Mutating a nanobody against a bacterial DUF4365 protein

The target is a bacterial protein containing a DUF4365 domain, and the sequence used here may be just one domain of it. The site spans several beta strands and their neighbouring loops, with a mixture of aromatic, aliphatic, polar and charged side chains.

Target sequence: MFKNVSSKQKGSVIENRAVELITLGSDGQLTCYLPQSDDDGIDIIVNKKGHFQSLYLQVKSRFALNGNQFIQNVGISTFSSHESFYLLFFYFNTRTLEIECVWLIPSMEFEQLAYLKKAGATYKEFYRFSANPYSDNNQWSKFRYDKTALGNKLLSLLP

The binder is a nanobody of 122 residues, which starts as: QVQLQESGGGLVQAGGSLRLSCAAAGRTSGIVVIGWFRQAPGKEREFVGTMLWFESSTYYADSVKGRFIISRDNAKNTVYLQMNSLKPEDTAVYYCAAEVFLRRERDLEVYWGQGTQVTVSS

Predicted starting complex, target first:
């Protein structure tokens, strides 16, 4: 399914869905900005109206599982550990055209919990995330949210 | 990496107007939010208003809403605070601040100007 949808198109689709979920889920209290740079690892900047501080999201998505696992690699060159930085992972269900689930992960906890794959001959160093999206019993389950809760959760992270 | 310089403060009569400027220099391409804050003697620094850099959307504290206007000059990397219908309660040192994403360092910094005094006499 979707053989002719490029990785760039898939990314754009997910970013648009993320803006929708964040805006509506926060009842319009959050605004989103999509930076044009693609080499800094920040895909969405989220600001609360009337507030100075922002949240900075790296967004990743998969449209299929590997077996029963959602797998995401995060390159060291685009990863930053900071209290304002979060990873936002979307599992997109191609049969329903809906977001199946979302992980919102503080970058500081991701750095501590994720498996770090050291550089090899043909690849650079990266962090690996792997989770069964239907299991409540793994180290990532506490960061999994229903898509409709994403906006309110992000809003709660801004004082 | 980013330098902010306020100007335009001074003494003004109640009901008057004043325009503050905040000139940004250095690595300004990483600016995400510009904010105006103020601090009266013996009080905590308080939020006045912000501008989201890429959308130019503005937001204000309730105490200044309708009287203060934030604008910018894209060609000069300068943000303005137009203060109208000034009251003695607006007397404070006004600061601009920028939240900056340092892309090379993959880090965030907040930079503050030195402040400019605004005094509103009755």
């Amino acid at each position: 399914m979707f053989k002719n949808v490029s990785s760039k198109q898939k990314g754009s689709v997910i970013e648009n869905r993320a803006v929708e979920l964040i805006t509506l889920g926060s009842d319009g209290q959050l605004t989103c900005y999509l930076p044009q740079s693609d080499d800094d690892g920040i895909d969405i900047i989220v600001n609360k109206k009337g507030h100075f501080q922002s949240l900075y999201l790296q967004v990743k998505s998969r449209f299929a599982l590997n077996g029963n696992q959602f797998i995401q690699n995060v390159g060291i060159s685009t990863f930053s550990s900071h209290e304002s930085f979060y990873l936002l992972f979307f599992y997109f269900n191609t049969r329903t055209l809906e977001i199946e689930c979302v992980w919102l992960i503080p970058s500081m906890e991701f750095e501590q919990l994720a498996y770090l794959k050291k550089a090899g001959a043909t690849y650079k160093e990266f962090y690996r995330f792997s989770a069964n999206p239907y299991s409540d019993n793994n180290q990532w389950s506490k960061f999994r949210y229903d898509k409709t809760a994403l906006g309110n959760k992000l809003l709660s992270l801004l004082p | 990496q980013v330098q902010l310089q306020e100007s335009g403060g001074g003494l003004v009569q109640a009901g008057g107007s004043l325009r503050l400027s905040c000139a940004a220099a250095g690595r300004t391409s990483g600016i995400v939010v510009i904010g105006w804050f103020r601090q009266a003697p013996g009080k905590e620094r308080e939020f006045v208003g912000t501008m989201l850099w890429f959308e130019s959307s503005t937001y204000y504290a309730d105490s200044v809403k309708g009287r203060f206007i934030i604008s910018r000059d894209n060609a000069k990397n300068t943000v303005y605070l137009q203060m109208n219908s000034l009251k003695p309660e607006d007397t404070a040192v006004y600061y601009c601040a920028a939240e900056v994403f340092l892309r090379r360092e993959r880090d965030l910094e907040v930079y503050w100007g030195q402040g400019t005094q605004v005094t509103v006499s009755s």

All structures here are computed, and every gain or loss in binding is a prediction, not a measurement. Residues are numbered sequentially along each chain, without an antibody numbering scheme.

In the starting model, the target's strands present Tyr33, Ile45, Asn47, Ser54 and Tyr56, while its loops contribute Asp40, Gly50, Phe52, Ser80 and Phe85, among others. The nanobody meets them with its variable loops, CDR1, CDR2 and CDR3, and with part of its framework. Each trial makes one mutation in the best design so far, called the incumbent, and is compared with it.

Trial 1 changes the binder's Val32 to Arg in CDR1, and the variant ranks lower than the starting design. Valine rests against the target's Ile45 and Tyr56, whereas the arginine variant has no reliably predicted position on the target. A long, charged side chain is probably a poor substitute for a compact one on this nonpolar surface, and Val32 stays.

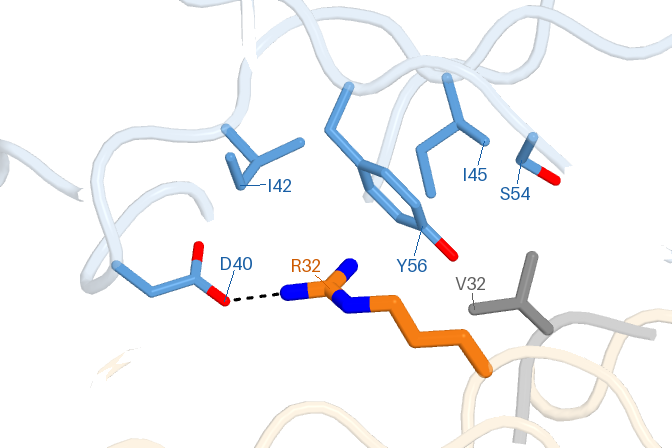
Val32 to Arg near the target's Ile42, Ile45 and Tyr56, with the old side chain in gray, the new one in orange and target residues in blue. Dashes in these pictures mark polar contacts in a single prediction; a bond that most other predictions lack is treated as absent in the text.

Trial 2, Ile34 to Lys in CDR1, also ranks lower. The isoleucine only grazes the target's Phe52, yet with lysine the arrangement of the complex becomes uncertain. Lost contacts explain little here. This position usually points into a nanobody's core, so a buried charge may disturb the binder itself.

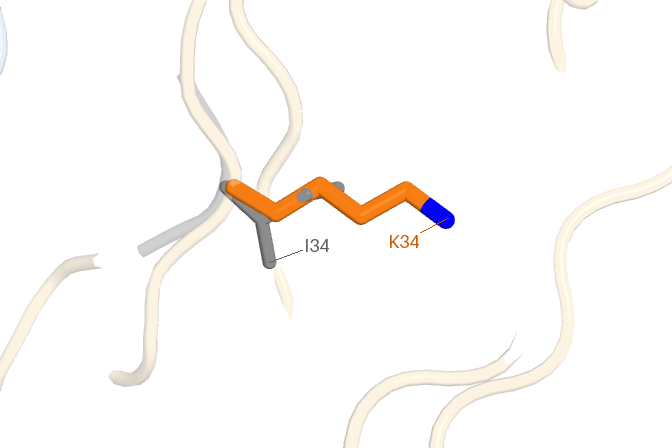
Ile34 to Lys, overlaid on the incumbent's pose, with no target residue near enough to be drawn.

In trial 3, Phe101 to Arg in CDR3 gives a design that ranks far lower. The phenylalanine lies against the target's Asp40, Ile42, Tyr56 and Phe85, and no dependable complex emerges once it is replaced. Arginine might seem a good partner for Asp40, but the rest of this patch is largely hydrophobic and apparently suits an uncharged ring better.

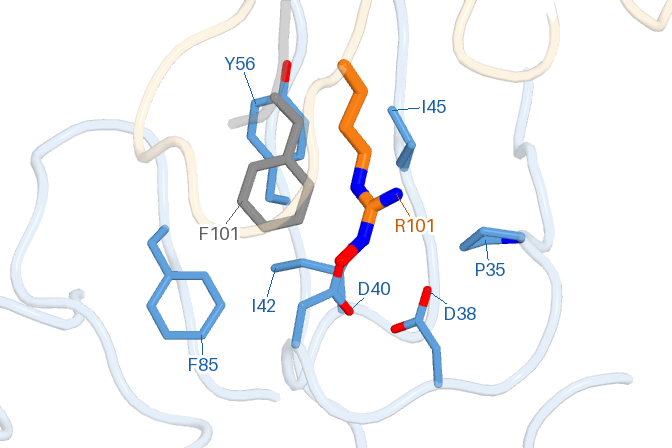
Phe101 to Arg, with the target's Asp40, Ile42, Tyr56 and Phe85 among the surrounding residues.

Trial 4 mutates Ala97 to Pro at the base of CDR3, and the result ranks higher. Both residues sit against the target's Phe52, so no new partner accounts for the gain. Proline offers a little more nonpolar surface and restricts the backbone, either of which could improve the fit to that ring. The Pro97 design becomes the incumbent.

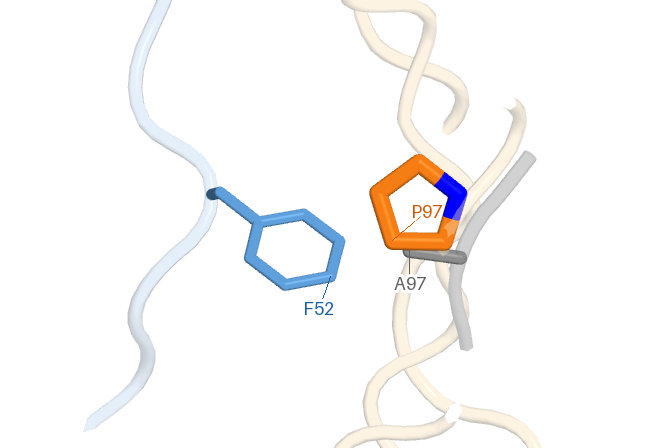
Ala97 to Pro beside the target's Phe52.

Trial 5 changes Pro97 to Thr and ranks far lower than the incumbent. Proline's contact with the target's Phe52 gives way to a complex that cannot be modelled with confidence. Threonine brings a hydroxyl toward the aromatic ring and removes the backbone constraint, so either polarity or shape could be responsible.

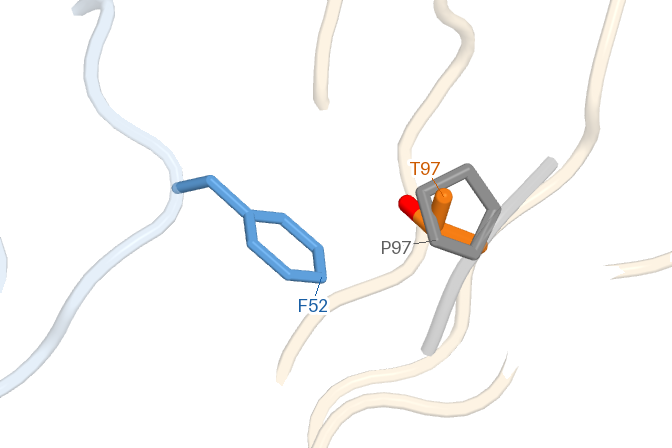
Pro97 to Thr, overlaid on the incumbent's pose next to the target's Phe52.

With Pro97 to Ile, trial 6 likewise ranks far lower. Isoleucine is hydrophobic and could in principle take over the contact with the target's Phe52, but the variant finds no convincing placement. Polarity alone therefore cannot explain both losses. Threonine and isoleucine each branch at the beta carbon, which suggests a tight space that accepts alanine or proline more readily. Pro97 is kept.

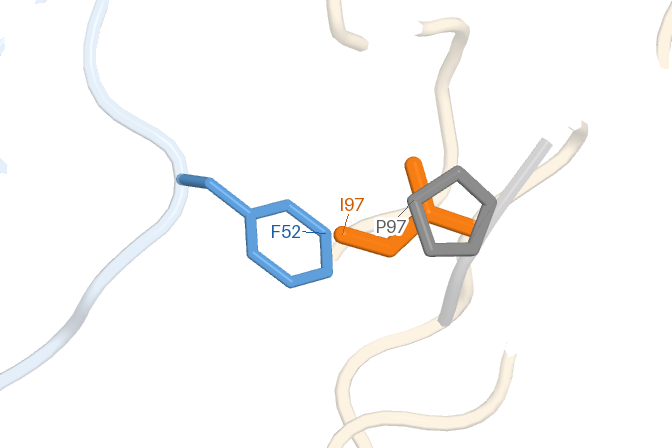
Pro97 to Ile, superimposed on the incumbent's pose with the target's Phe52.

Trial 7 turns Leu52 to Gln in CDR2, and this design ranks higher. In the incumbent, leucine leans on the target's Thr31 and Asn47, polar side chains with which its own cannot form hydrogen bonds. Glutamine keeps the packing against Thr31 and hydrogen-bonds to both, a plausible source of the gain. The binder's Leu108 also picks up contacts with the target's Ile45 and Ser54, so the benefit may extend beyond CDR2. Gln52 is carried forward with Pro97.

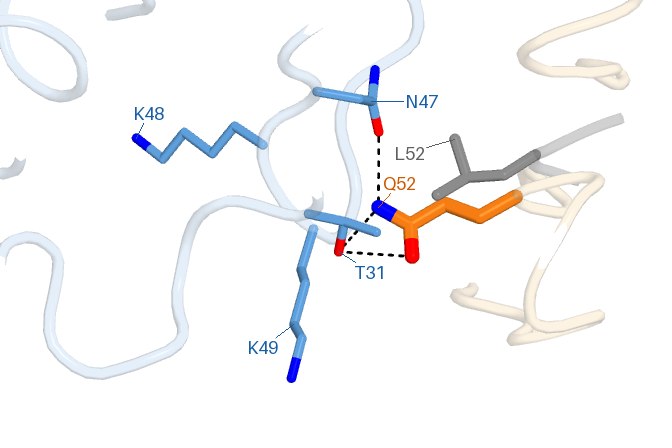
Leu52 to Gln with the target's Thr31, Asn47, Lys48 and Lys49.

Arg106 to Pro, the CDR3 mutation of trial 8, ranks far lower. In the current model the arginine forms salt bridges with the target's Asp39 and Asp43, hydrogen-bonds to Tyr56 and lies along Tyr56 and Thr78, while its backbone hydrogen-bonds to Ser80. The proline variant yields no trustworthy pose. Proline has neither the charge nor the reach of arginine, and it may also bend the loop away from the target.

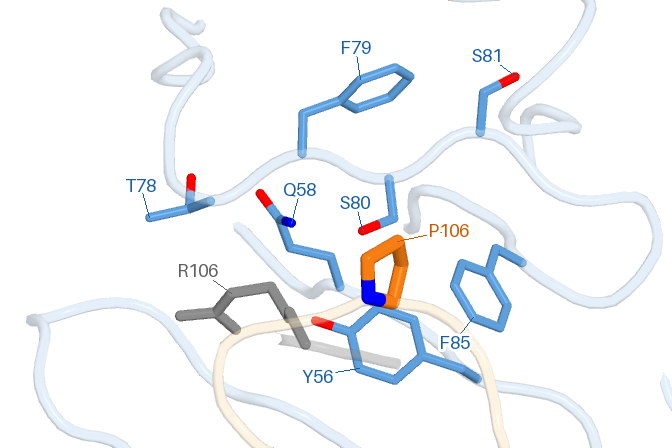
Arg106 to Pro, overlaid on the incumbent's pose near the target's Tyr56, Thr78, Ser80 and Phe85.

Trial 9 changes Phe101 to Tyr, and the design ranks far lower. By now the binder's Phe101 is modelled against the target's Pro35, Ile45 and Tyr56. Tyrosine instead meets Asp40, Ile42, Tyr56 and Phe85, as phenylalanine does in the starting design. The binder's Val32 also shifts from the target's Tyr33 to Tyr56, and its Glu99 gains a hydrogen bond to Tyr56. The binder's Gln52 loses its packing on the target's Thr31 and trades its hydrogen bond to Asn47 for simple contact. The added hydroxyl seems to displace the ring and disturb the wider interface, and Phe101 remains.

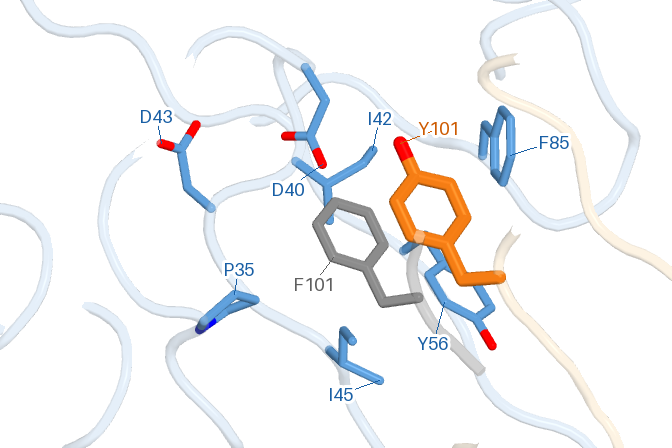
Phe101 to Tyr among the target's Pro35, Asp40, Ile42, Ile45, Tyr56 and Phe85.

In trial 10, Leu108 to Trp in CDR3 ranks far lower than the incumbent. Leucine nestles among the target's Ile45, Ser54, Tyr56 and Phe85, but with tryptophan the binding geometry is unresolved. Both side chains are hydrophobic, so the likeliest problem is that the broad, rigid indole does not fit.

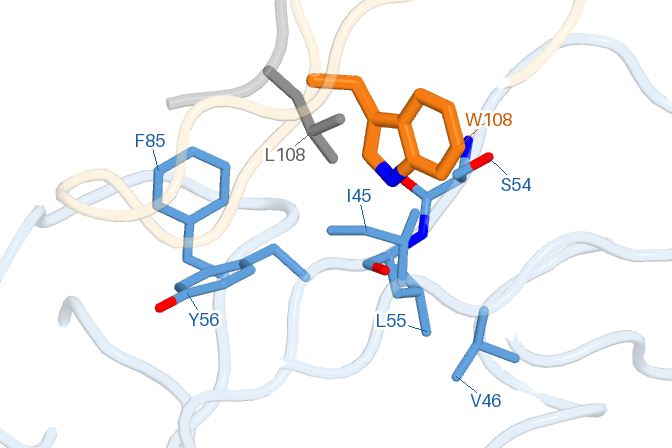
Leu108 to Trp, placed on the incumbent's pose beside the target's Ile45, Ser54, Tyr56 and Phe85.

Trial 11 mutates Val33 to Ser in CDR1, producing a variant that ranks far lower. Valine touches the target's Asn47 and Phe52, while the serine variant cannot be placed reliably. Serine is smaller and more polar, and presumably covers the phenylalanine ring less well.

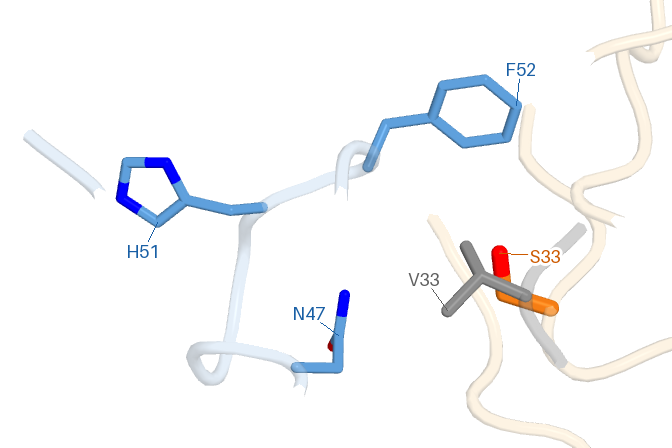
Val33 to Ser, overlaid on the incumbent's pose with the target's Asn47, His51 and Phe52.

Trial 12 changes Arg106 to Phe, which ranks lower. The ring keeps contact with the target's Tyr56 and Thr78 and also lies against Ser80 and Phe85, but the salt bridges to Asp39 and Asp43 and the hydrogen bonds to Tyr56 and Ser80 disappear. Elsewhere, the binder's Arg103 gains contact with the target's Ser37, and its Leu108 loses the target's Ile45. The retained packing may explain why phenylalanine costs less than proline, though it does not appear to make up for the polar interactions. Arg106 stays.

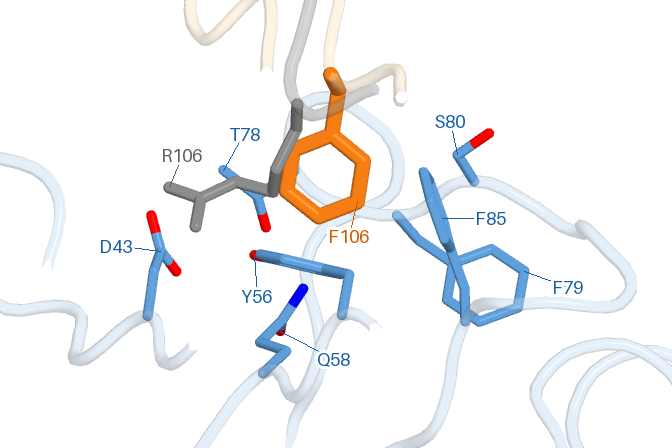
Arg106 to Phe with the target's Asp43, Tyr56, Thr78, Ser80 and Phe85.

In trial 13, Asp107 to Arg in CDR3 ranks higher. Aspartate only brushes the target's Phe85, whereas the longer arginine lies against His82. No salt bridge appears at this position, so the gain may come from the added packing, perhaps helped by removing a negative charge from a loop that approaches the target's aspartates. Arg107 joins Gln52 and Pro97 in the incumbent.

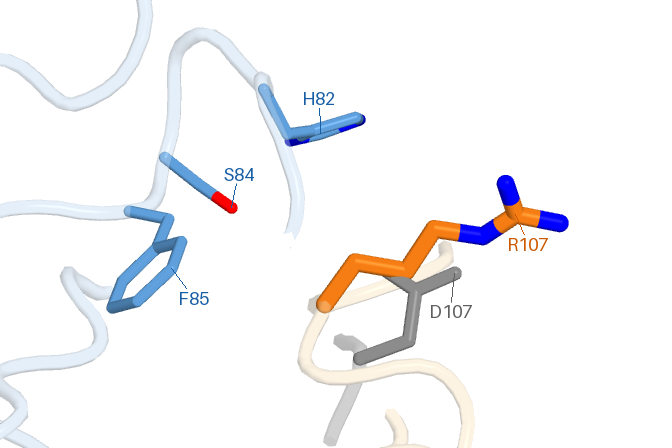
Asp107 to Arg near the target's His82, Ser84 and Phe85.

Trial 14 takes Val110 to Asp near the end of CDR3, and the variant ranks far lower. Valine is part of the nonpolar lining around the target's Phe52, and with aspartate there the prediction settles on no clear complex. A carboxylate pressed against a phenyl ring would give up water without gaining a polar partner, which probably accounts for the loss.

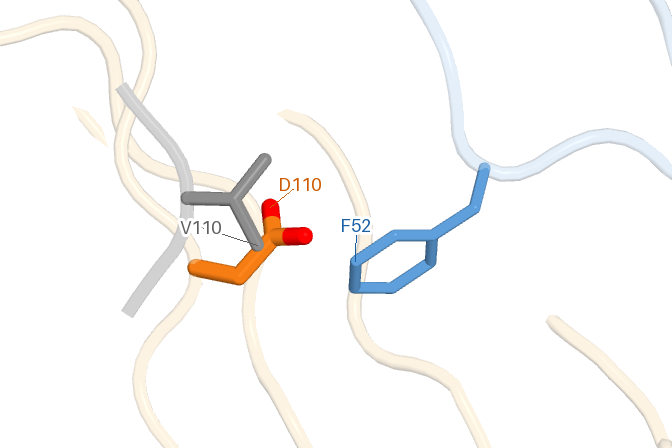
Val110 to Asp beside the target's Phe52.

For trial 15 the mutation is Glu99 to Arg in CDR3, and the design ranks higher. Glutamate contacts the target's Phe52, Gln53 and Ser54, hydrogen-bonding to both the side chain and the backbone of Ser54. Arginine still lies along Phe52 and Ser54 but bonds to the backbone of Phe52 instead. The binder's Thr50 meanwhile moves from the target's Phe52 to Gly50 and His51, and the binder's Gln52 loses its packing on Thr31 and its hydrogen bond to Asn47.

With gains and losses so mixed, the contacts offer no clear explanation. One possibility is that arginine's long stem covers the ring while its tip donates a hydrogen bond to a backbone carbonyl, which a charged glutamate cannot do. Arg99 is carried forward.

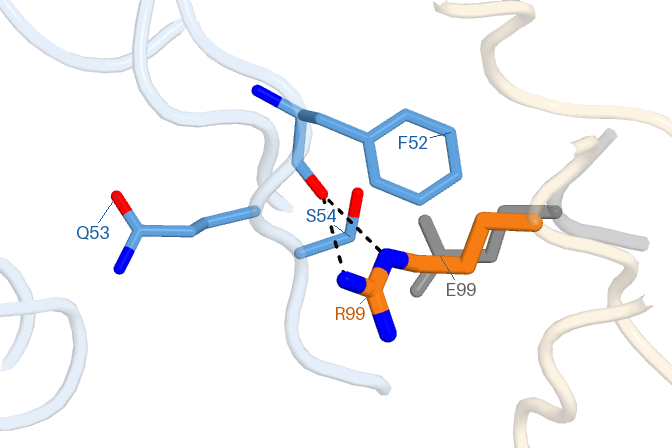
Glu99 to Arg with the target's Phe52, Gln53 and Ser54.

Trial 16, Thr50 to Ser in CDR2, ranks lower. Threonine fits against the target's Gly50 and His51, and serine exchanges that packing for a hydrogen bond to the His51 backbone. The binder's Phe47 and Leu108 also gain contacts, with the target's His51 and Ile45 respectively. These additions apparently do not compensate for threonine's methyl group, a reminder that a new hydrogen bond need not improve a design. Thr50 is kept.

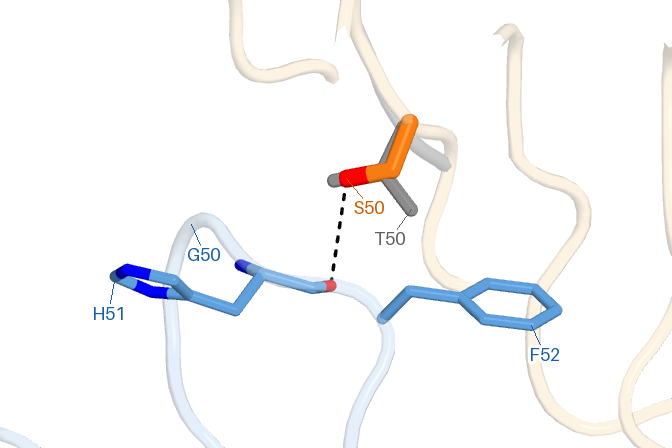
Thr50 to Ser next to the target's Gly50, His51 and Phe52.

The best design overall is the one from trial 15, carrying Leu52 to Gln, Ala97 to Pro, Glu99 to Arg and Asp107 to Arg. It ranks far higher than the starting design, and its interface is predicted with confidence.

Final sequence: QVQLQESGGGLVQAGGSLRLSCAAAGRTSGIVVIGWFRQAPGKEREFVGTMQWFESSTYYADSVKGRFIISRDNAKNTVYLQMNSLKPEDTAVYYCPARVFLRRERRLEVYWGQGTQVTVSS

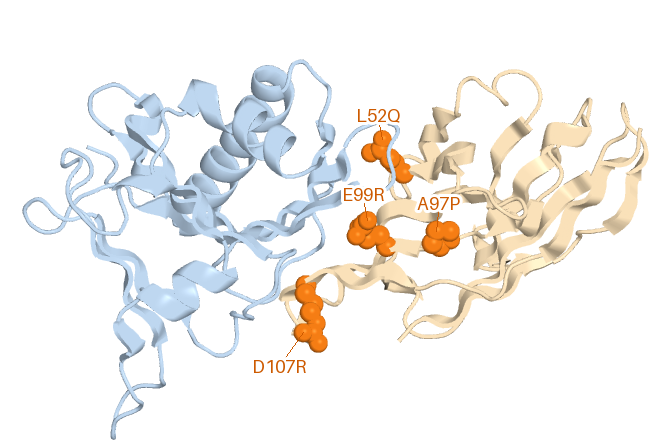
The whole final complex, with the target in pale blue, the binder in pale orange and the side chains that differ from the start as orange spheres.

The predictions favor a binder that surrounds the target's Phe52 with closely fitting, mostly nonpolar side chains. Here these are the binder's Val33, Phe37, Pro97 and Val110, joined by Arg99, which both lies against that residue and bonds to its backbone. Serine at binder position 33, aspartate at 110 and the beta-branched threonine or isoleucine at 97 are all strongly disfavored.

On the strand surface around the target's Ile45 and Tyr56, the predictions favor hydrophobic residues of matching size: the binder's Val32, Phe101 and Leu108. Arginine at 32 or 101, an added hydroxyl at 101 and tryptophan's bulk at 108 all rank lower.

Around these patches, predicted binding benefits from the binder's Arg106 reaching the target's Asp38, Asp39 and Asp43, from Arg107 against the target's His82, and from Gln52 hydrogen-bonding to the target's Thr31. The models also prefer threonine to serine at binder position 50 and isoleucine to lysine at 34. Overall, they favor keeping the snug nonpolar contacts intact, placing polar or positive groups where the target offers them a partner, and avoiding proline or phenylalanine in place of the arginine that meets the aspartates.